# A two-helix minibinder on sporulation protein YabP

The starting design is a 68-residue minibinder that lays two helices against strands of its target, the sporulation protein YabP from Bacillaceae.

Target sequence: MNNVDMKQEHTVSMAGRKTVELTGVQQVERFDSSEFLLQTVMGKLKVRGSGLKMKHFDTVNKKAAIEGRISSFLYVDSSAGKSFFKRSK

Starting design: SVQYDFSGMSEKDKEKMMAILRKRLQEDLEMYVALEEAEEDTEAIRKAMAELAAEMKEIQNILKQLQQ

Predicted structure:
């Protein structure tokens, strides 16, 4: 068993703004029909839209597919506010 | 909907509870998706999916209140 996820990359593949397939998905933090908040190997990801549902979810291979009407993707850097304070010091 | 009182919990205990609830939420979601993918539409499957959906909704309500 590998203890490092260096082989598991985070990728995003979207088709027609209807289906988005994701790899490197570590955890689903919350979700509803308008938003999914995911922990990925590259940070937290907000997927926003309407009529969203999880189409496929594989916690072993860290894969997910979300289906619906996709409006946006936003990577939420946890250091955005903290980075500002560190830089102003 | 349901309001919980967490005033008697330490921050450490709240973090532990959130970790447990997030793990359960992820397991419920995986099961829900698996049942939906099964292409079987029985009363038992519909009932199981409804129970999972209700549980996931309540878990997310608890998590929201723990984070206030």
């Amino acid at each position: 068993m590998n203890n490092v996820d260096m082989k598991q990359e985070h990728t995003v593949s979207m088709a027609g703004r209807k289906t988005v397939e994701l790899t490197g998905v570590q955890q689903v933090e919350r979700f509803d029909s308008s938003e999914f908040l995911l922990q990925t190997v590259m940070g937290k990801l907000k997927v926003r839209g309407s009529g969203l549902k999880m189409k496929h979810f594989d916690t072993v291979n860290k894969k997910a597919a979300i289906e619906g009407r996709i409006s946006s993707f936003l990577y939420v850097d946890s250091s955005a506010g903290k980075s500002f304070f560190k830089r102003s010091k | 909907s349901v309001q919980y009182d967490f005033s008697g919990m330490s921050e450490k205990d709240k973090e532990k509870m959130m970790a447990i609830l997030r793990k359960r939420l992820q397991e419920d979601l995986e099961m829900y998706v698996a049942l939906e993918e099964a292409e079987e539409d029985t009363e038992a499957i519909r009932k199981a999916m409804a129970e999972l959906a209700a549980e996931m909704k309540e878990i997310q309500n608890i998590l929201k209140q723990l984070q206030q």

Helix 1 supplies most of the interface. Its Leu29 rests among target Val28, Phe31, Met54 and Phe57, with polar contacts on either side. From helix 2, binder Met56 and Gln60 also meet target Phe31.

All structures and changes in binding described here come from computation, with no measurement to confirm them. Each variant is built on and compared with the current lead, the best design so far.

## Helix 1 along the target strands

What is your verdict on Arg22Tyr: a help, a hindrance or neither for binding YabP?

Prediction: A large hindrance. Binder Arg22 lies against target Gln27, and with tyrosine there the complex has no reliable modelled arrangement. A rigid ring may fit poorly where a flexible chain sat, though no new contacts are available to show it.

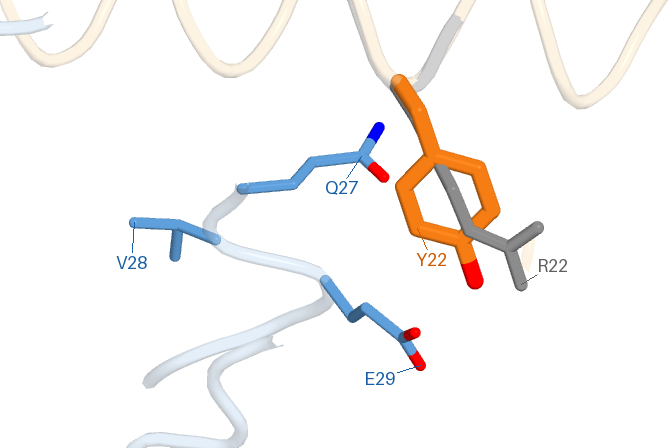
Arg22Tyr overlaid on the starting pose, with the old side chain in gray, the new one in orange and target Gln27, Val28 and Glu29 in blue. Dashes in these pictures mark polar contacts in a single prediction; a bond that most other predictions lack is treated as absent in the text.

True or false: Glu30Gln boosts affinity for the target?

Prediction: False; computed affinity falls sharply. Binder Glu30 touches target Phe57 and hydrogen-bonds to Thr59, close to the like charge of Asp58. Removing that repulsion sounds attractive, yet the variant cannot be placed with confidence, and the contacts do not explain why.

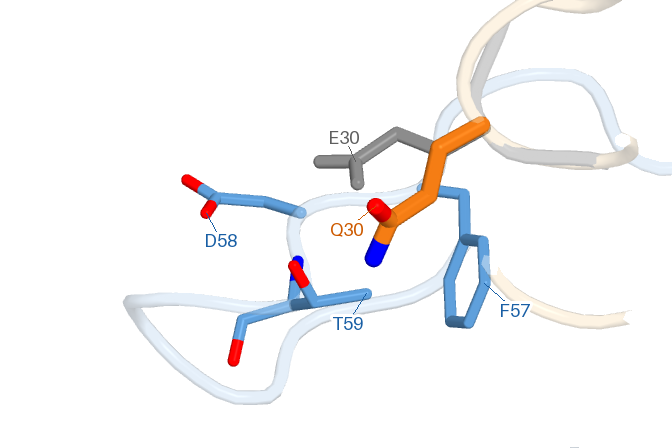
Glu30Gln overlaid on the starting pose, near target Phe57, Asp58 and Thr59.

What does Glu36Leu/Leu63Gly do to affinity?

Prediction: Lowers it greatly, leaving the modelled binding position uncertain. Leucine cannot keep the salt bridge from binder Glu36 to target Lys53. Binder Leu63 only grazes target Glu29, but glycine there could loosen helix 2. Either substitution may contribute, and the starting design remains the current lead.

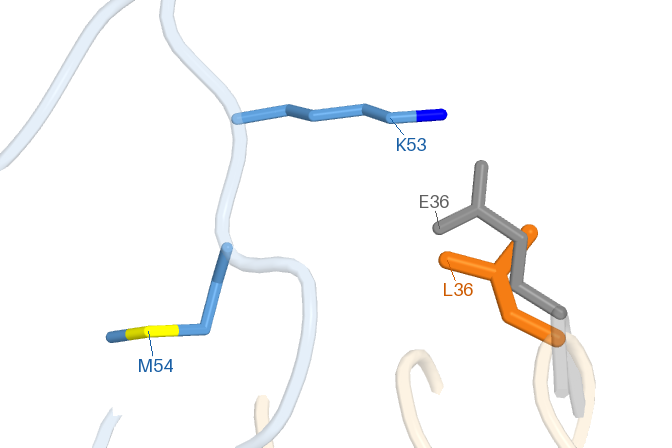
Glu36Leu overlaid on the starting pose, near target Lys53 and Met54.

## The strand from target Lys53 to His56

Is Glu37Asn a help, a hindrance or neither?

Prediction: A large help. Binder Glu37 hydrogen-bonds to target His56. The shorter asparagine keeps that bond and adds one to the backbone of target Lys55. An amide can donate as well as accept hydrogen bonds, which probably suits an exposed strand backbone. Elsewhere, binder Gln26 trades its packing against target Phe57 and Thr59 for Val28. This variant becomes the current lead.

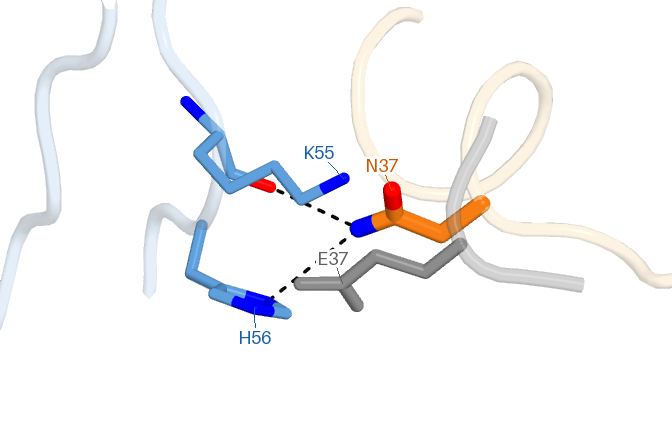
Glu37Asn beside target Lys55 and His56.

True or false: Glu36Leu on its own strengthens binding?

Prediction: False; expected affinity goes down. The salt bridge to target Lys53 disappears, and leucine offers only a glancing touch on target Met54 in return. That is apparently too little hydrophobic contact to pay for a lost charge pair.

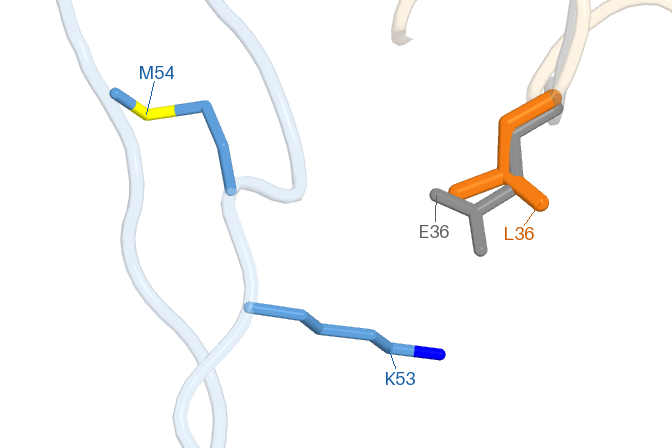
Glu36Leu beside target Lys53 and Met54.

What happens to affinity with Glu36Asp?

Prediction: It rises. Aspartate preserves the salt bridge to target Lys53, although binder Asn37 loses its bond to target His56. A shorter side chain may give up less freedom when it pairs, but the contacts alone do not account for the gain. The current lead now carries Glu36Asp/Glu37Asn.

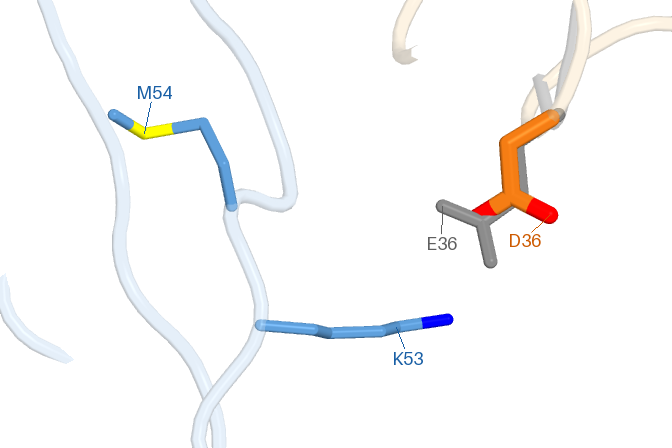
Glu36Asp beside target Lys53 and Met54.

## The central patch and its polar rim

On this lead, does Glu30Gln help, hinder or do neither?

Prediction: Neither, really. Glutamine keeps the hydrogen bonds to target Thr59, including the one to its backbone. It sheds both the repulsion from target Asp58 and the contact with Phe57, effects that may cancel. The same substitution fares far worse in the starting design, so its computed effect seems to depend on the background.

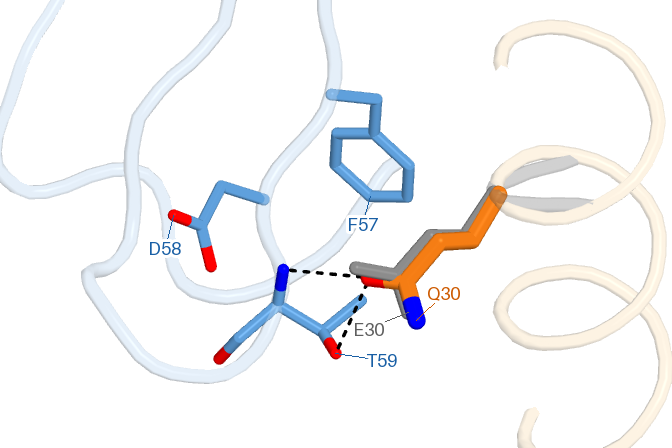
Glu30Gln with target Phe57, Asp58 and Thr59.

True or false: Gln26Met/Leu29Ala raises affinity?

Prediction: False; modelled affinity drops steeply, and no dependable pose emerges. Methionine cannot reproduce the hydrogen bond from binder Gln26 to the backbone of target Val28. Alanine is probably too small to cover target Val28, Phe31, Met54 and Phe57 as leucine does. The pair leaves open which loss matters more.

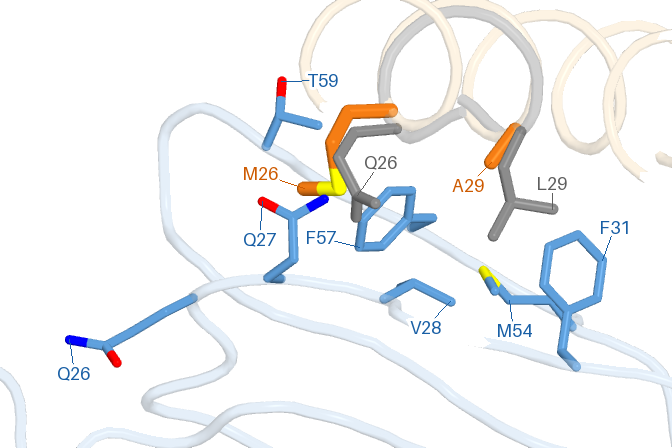
Gln26Met/Leu29Ala with target Gln27, Val28, Phe31, Met54 and Phe57.

What does Val33Ala do to affinity?

Prediction: Lowers it a great deal. Binder Val33 sits against target Met54 and His56, whereas alanine reaches only Met54, and the binder shifts on the target. Valine's branched side chain may be a support that keeps helix 1 in position.

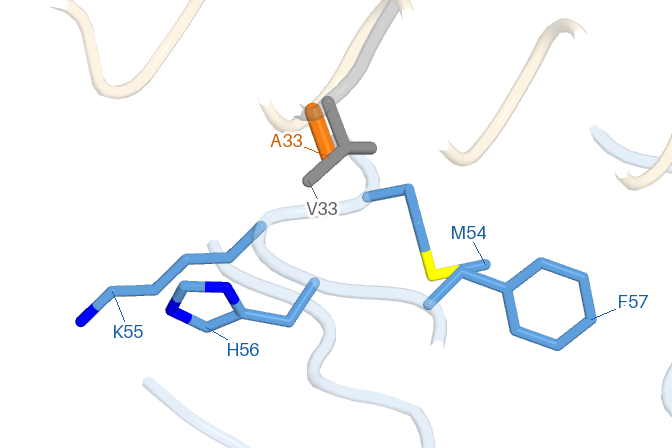
Val33Ala with target Met54, Lys55, His56 and Phe57.

How would you judge Glu30Gln/Met56Leu: help, hindrance or neither?

Prediction: Neither. Here binder Gln30 retains the contact with target Phe57 as well as the hydrogen bonds to Thr59. On helix 2, leucine takes over methionine's place against target Phe31. Both substitutions appear to preserve the original roles, and neither is carried forward.

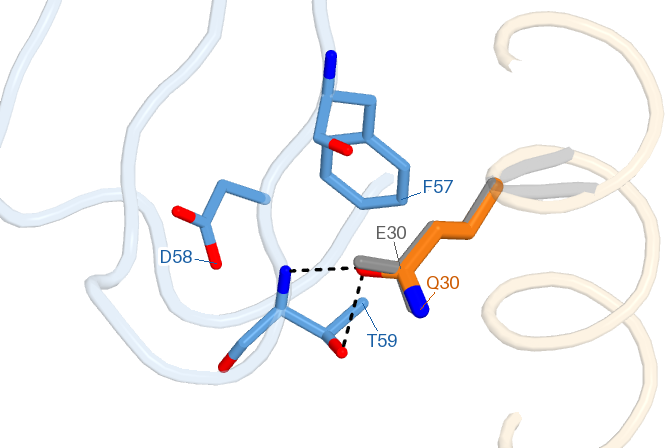
The Glu30Gln substitution near target Phe57, Asp58 and Thr59.

True or false: Glu30Asn improves binding?

Prediction: False; computed affinity declines. Asparagine gives up glutamate's packing and its hydrogen bonds to target Thr59, and bonds to the backbone of target Phe57 instead. That new bond may come with awkward geometry, or asparagine's modest tendency to form helices may be costly at this spot.

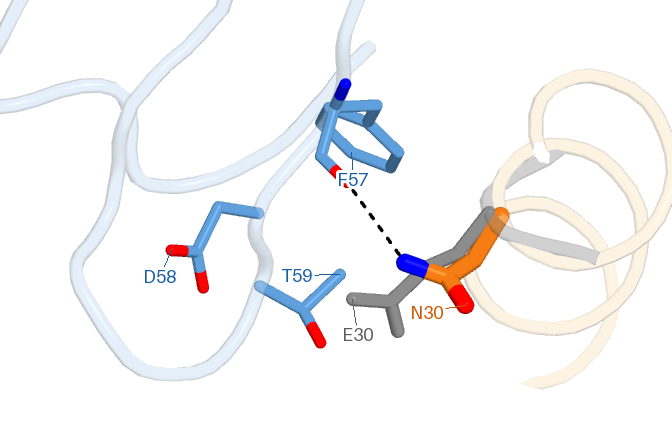
Glu30Asn near target Phe57, Asp58 and Thr59.

How does Arg22Thr affect affinity?

Prediction: Leaves it about unchanged. Threonine leans on target Gln27 just as arginine does, which suggests that this contact needs neither length nor positive charge. The current lead keeps Arg22.

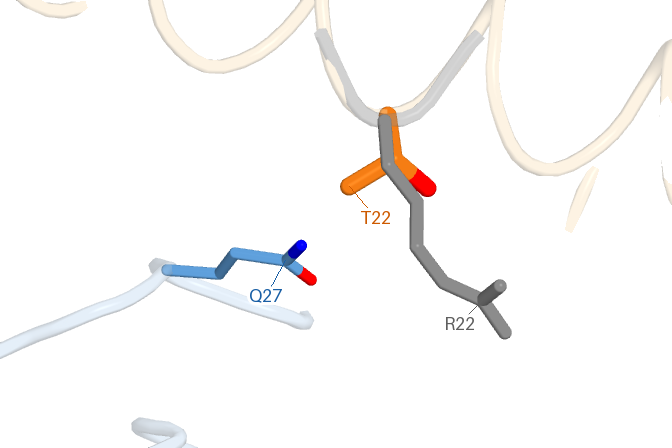
Arg22Thr next to target Gln27.

Would you call Glu30Thr a help, a hindrance or neither?

Prediction: Neither, really. Threonine only skims target Phe57 and Thr59 and loses the hydrogen bonds, perhaps offset by relief from the charge of target Asp58. Since asparagine also loses those bonds and that charge, the missing bonds alone cannot explain its poorer showing. Binder Glu30 stays.

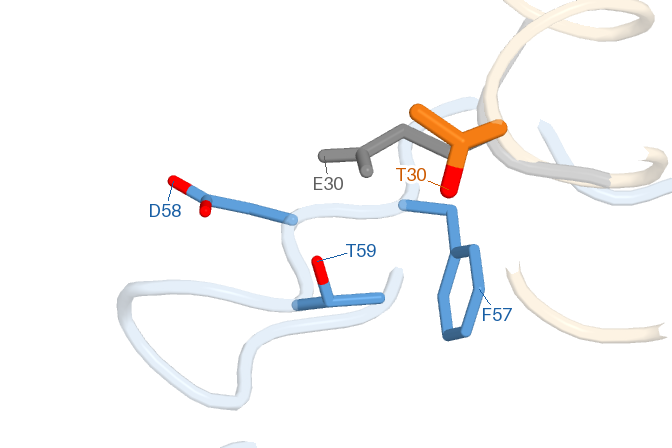
Glu30Thr near target Phe57, Asp58 and Thr59.

## Around the strand from target Gln27 to Phe31

True or false: Gln26Asn/Gln67Arg increases affinity?

Prediction: True; expected affinity goes up. Binder Asn26 keeps the contacts with target Gln27 and Val28, including the backbone hydrogen bond, and adds packing against Phe57. Binder Leu25 also regains a contact with target Phe31 that it has in the starting design. Binder Gln67 scarcely reaches target Glu29, while its replacement sits near the like charge of target Arg30. The contacts look more favorable at position 26, but neither substitution is tested alone. Both join the current lead.

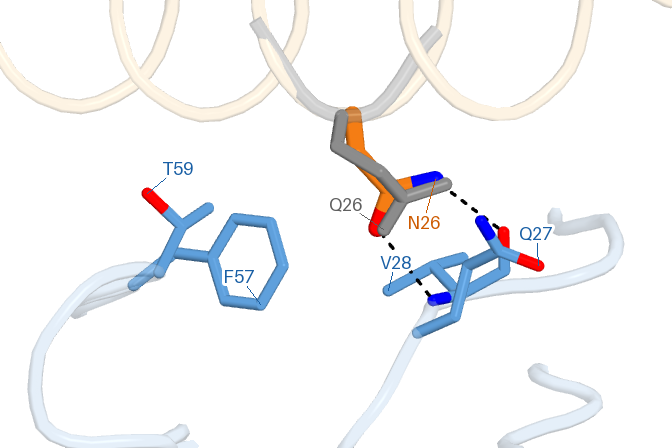
Gln26Asn with target Gln27, Val28, Phe57 and Thr59.

What does Asn26Ser/Leu29Tyr do to affinity?

Prediction: Lowers it sharply, with no trustworthy placement of the binder. Serine may be too short to reach the backbone of target Val28 as asparagine does. Tyrosine brings a large ring and a hydroxyl to the hydrophobic patch that leucine occupies. Either change could be responsible.

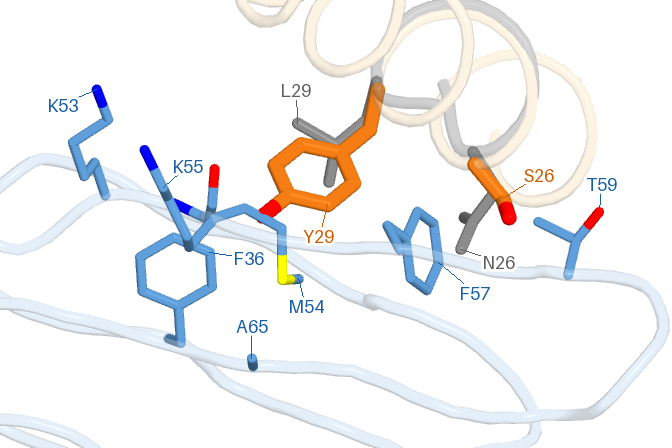
Asn26Ser/Leu29Tyr overlaid on the current lead's pose, with target residues including Phe36, Met54, Phe57 and Thr59.

What is your verdict on Asn26Val/Met56Trp: help, hindrance or neither?

Prediction: A severe hindrance. Valine has no side-chain group to bond with the backbone of target Val28, and tryptophan may crowd target Phe31 where methionine fits. The modelled complex is too uncertain to confirm either idea.

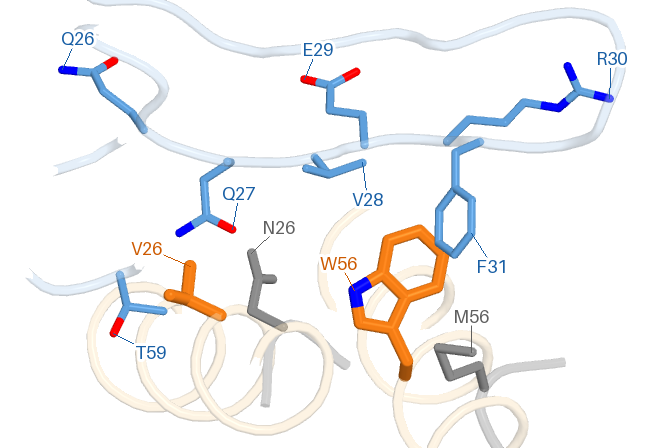
Asn26Val/Met56Trp with target residues including Gln27, Val28, Arg30 and Phe31.

True or false: Arg22Lys/Leu29Phe tightens binding?

Prediction: False; computed affinity falls a long way. In the current lead, Arg22 touches target Gln27 and Glu29 and forms a salt bridge with the latter. Lysine keeps only the bridge. Binder Phe29 retains leucine's partners and also reaches target Phe36, but binder Leu25 loses contact with target Phe31. The larger ring may disturb neighboring packing, although its effect cannot be separated from that of lysine.

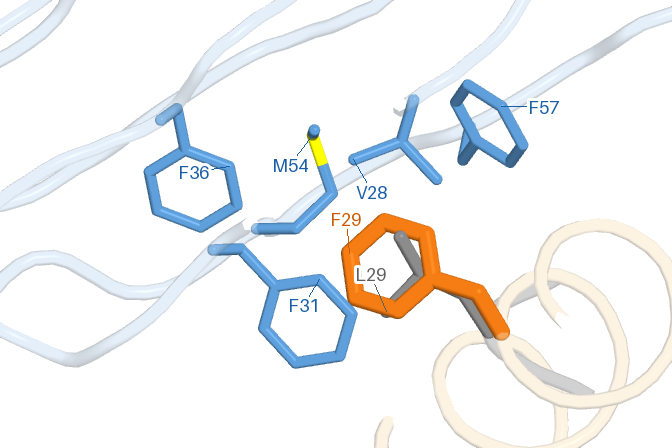
Leu29Phe among target Val28, Phe31, Phe36, Met54 and Phe57.

What becomes of affinity with Lys23His?

Prediction: It stays about level. Lysine and histidine each merely brush target Gln27, so there is probably little interaction to gain or lose. The binder keeps Lys23.

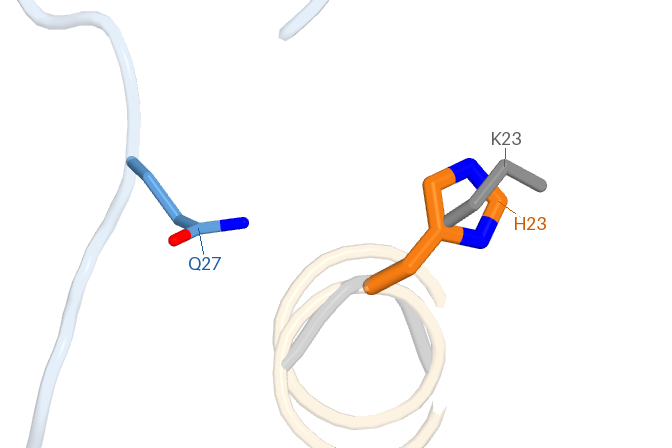
Lys23His next to target Gln27.

Is Asn26Val alone a help, a hindrance or neither?

Prediction: A large hindrance. Valine still rests against target Val28 and Phe57, but loses the contact with Gln27 and the hydrogen bond to the Val28 backbone. A new salt bridge from binder Arg67 to target Glu29 does not compensate. The backbone bond, which both glutamine and asparagine make, is likely to be an important anchor.

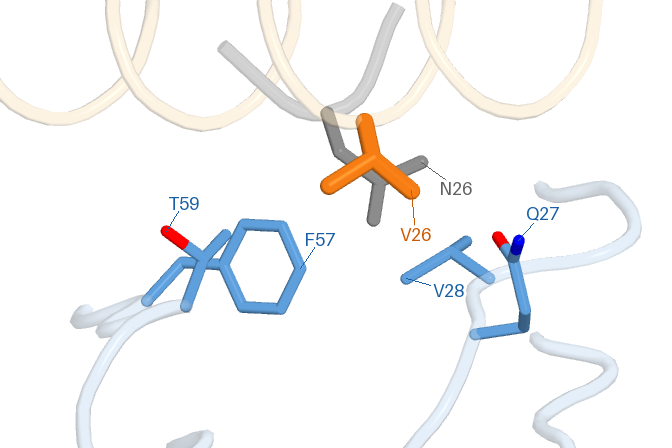
Asn26Val with target Gln27, Val28, Phe57 and Thr59.

## The interface as a whole

The best design of the series carries Gln26Asn/Glu36Asp/Glu37Asn/Gln67Arg and is predicted to bind far better than the starting design, with a confidently modelled interface.

Final design: SVQYDFSGMSEKDKEKMMAILRKRLNEDLEMYVALDNAEEDTEAIRKAMAELAAEMKEIQNILKQLRQ

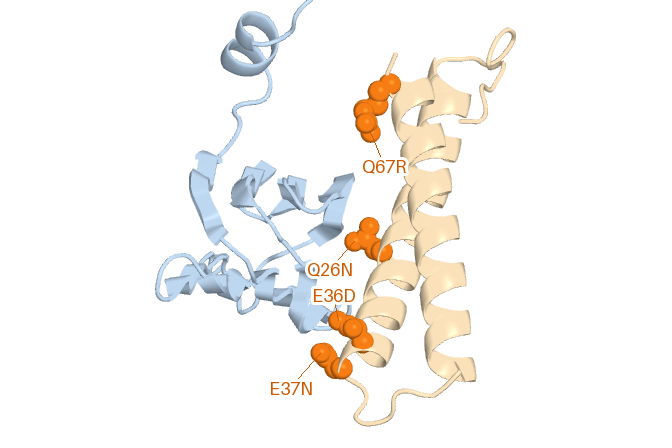
The final complex, with the target in pale blue, the binder in pale orange and the side chains that differ from the start as orange spheres.

The predictions favor a binder with medium-sized aliphatic side chains at the center. Leu29 covers target Val28, Phe31, Met54 and Phe57, and Val33 spans target Met54 and His56, while binder Leu25, Met56 and Gln60 gather around target Phe31. Alanine at position 33 is best avoided. Every variant that shrinks or enlarges Leu29 also fares far worse, though each carries a second substitution.

Around that center, the predictions favor short polar side chains with specific partners. Binder position 26 calls for an amide that bonds to the backbone of target Val28, and position 37 for an asparagine that reaches the backbone of target Lys55. Position 36 calls for an acid facing target Lys53, preferably aspartate. The hydrophobic replacements Asn26Val and Glu36Leu each weaken computed binding.

Other binder positions allow more latitude: threonine at 22, histidine at 23, glutamine or threonine at 30 once Asp36 and Asn37 are present, and leucine at 56 alongside Gln30. Even at these more tolerant sites, the predictions argue against tyrosine at 22 and asparagine at 30.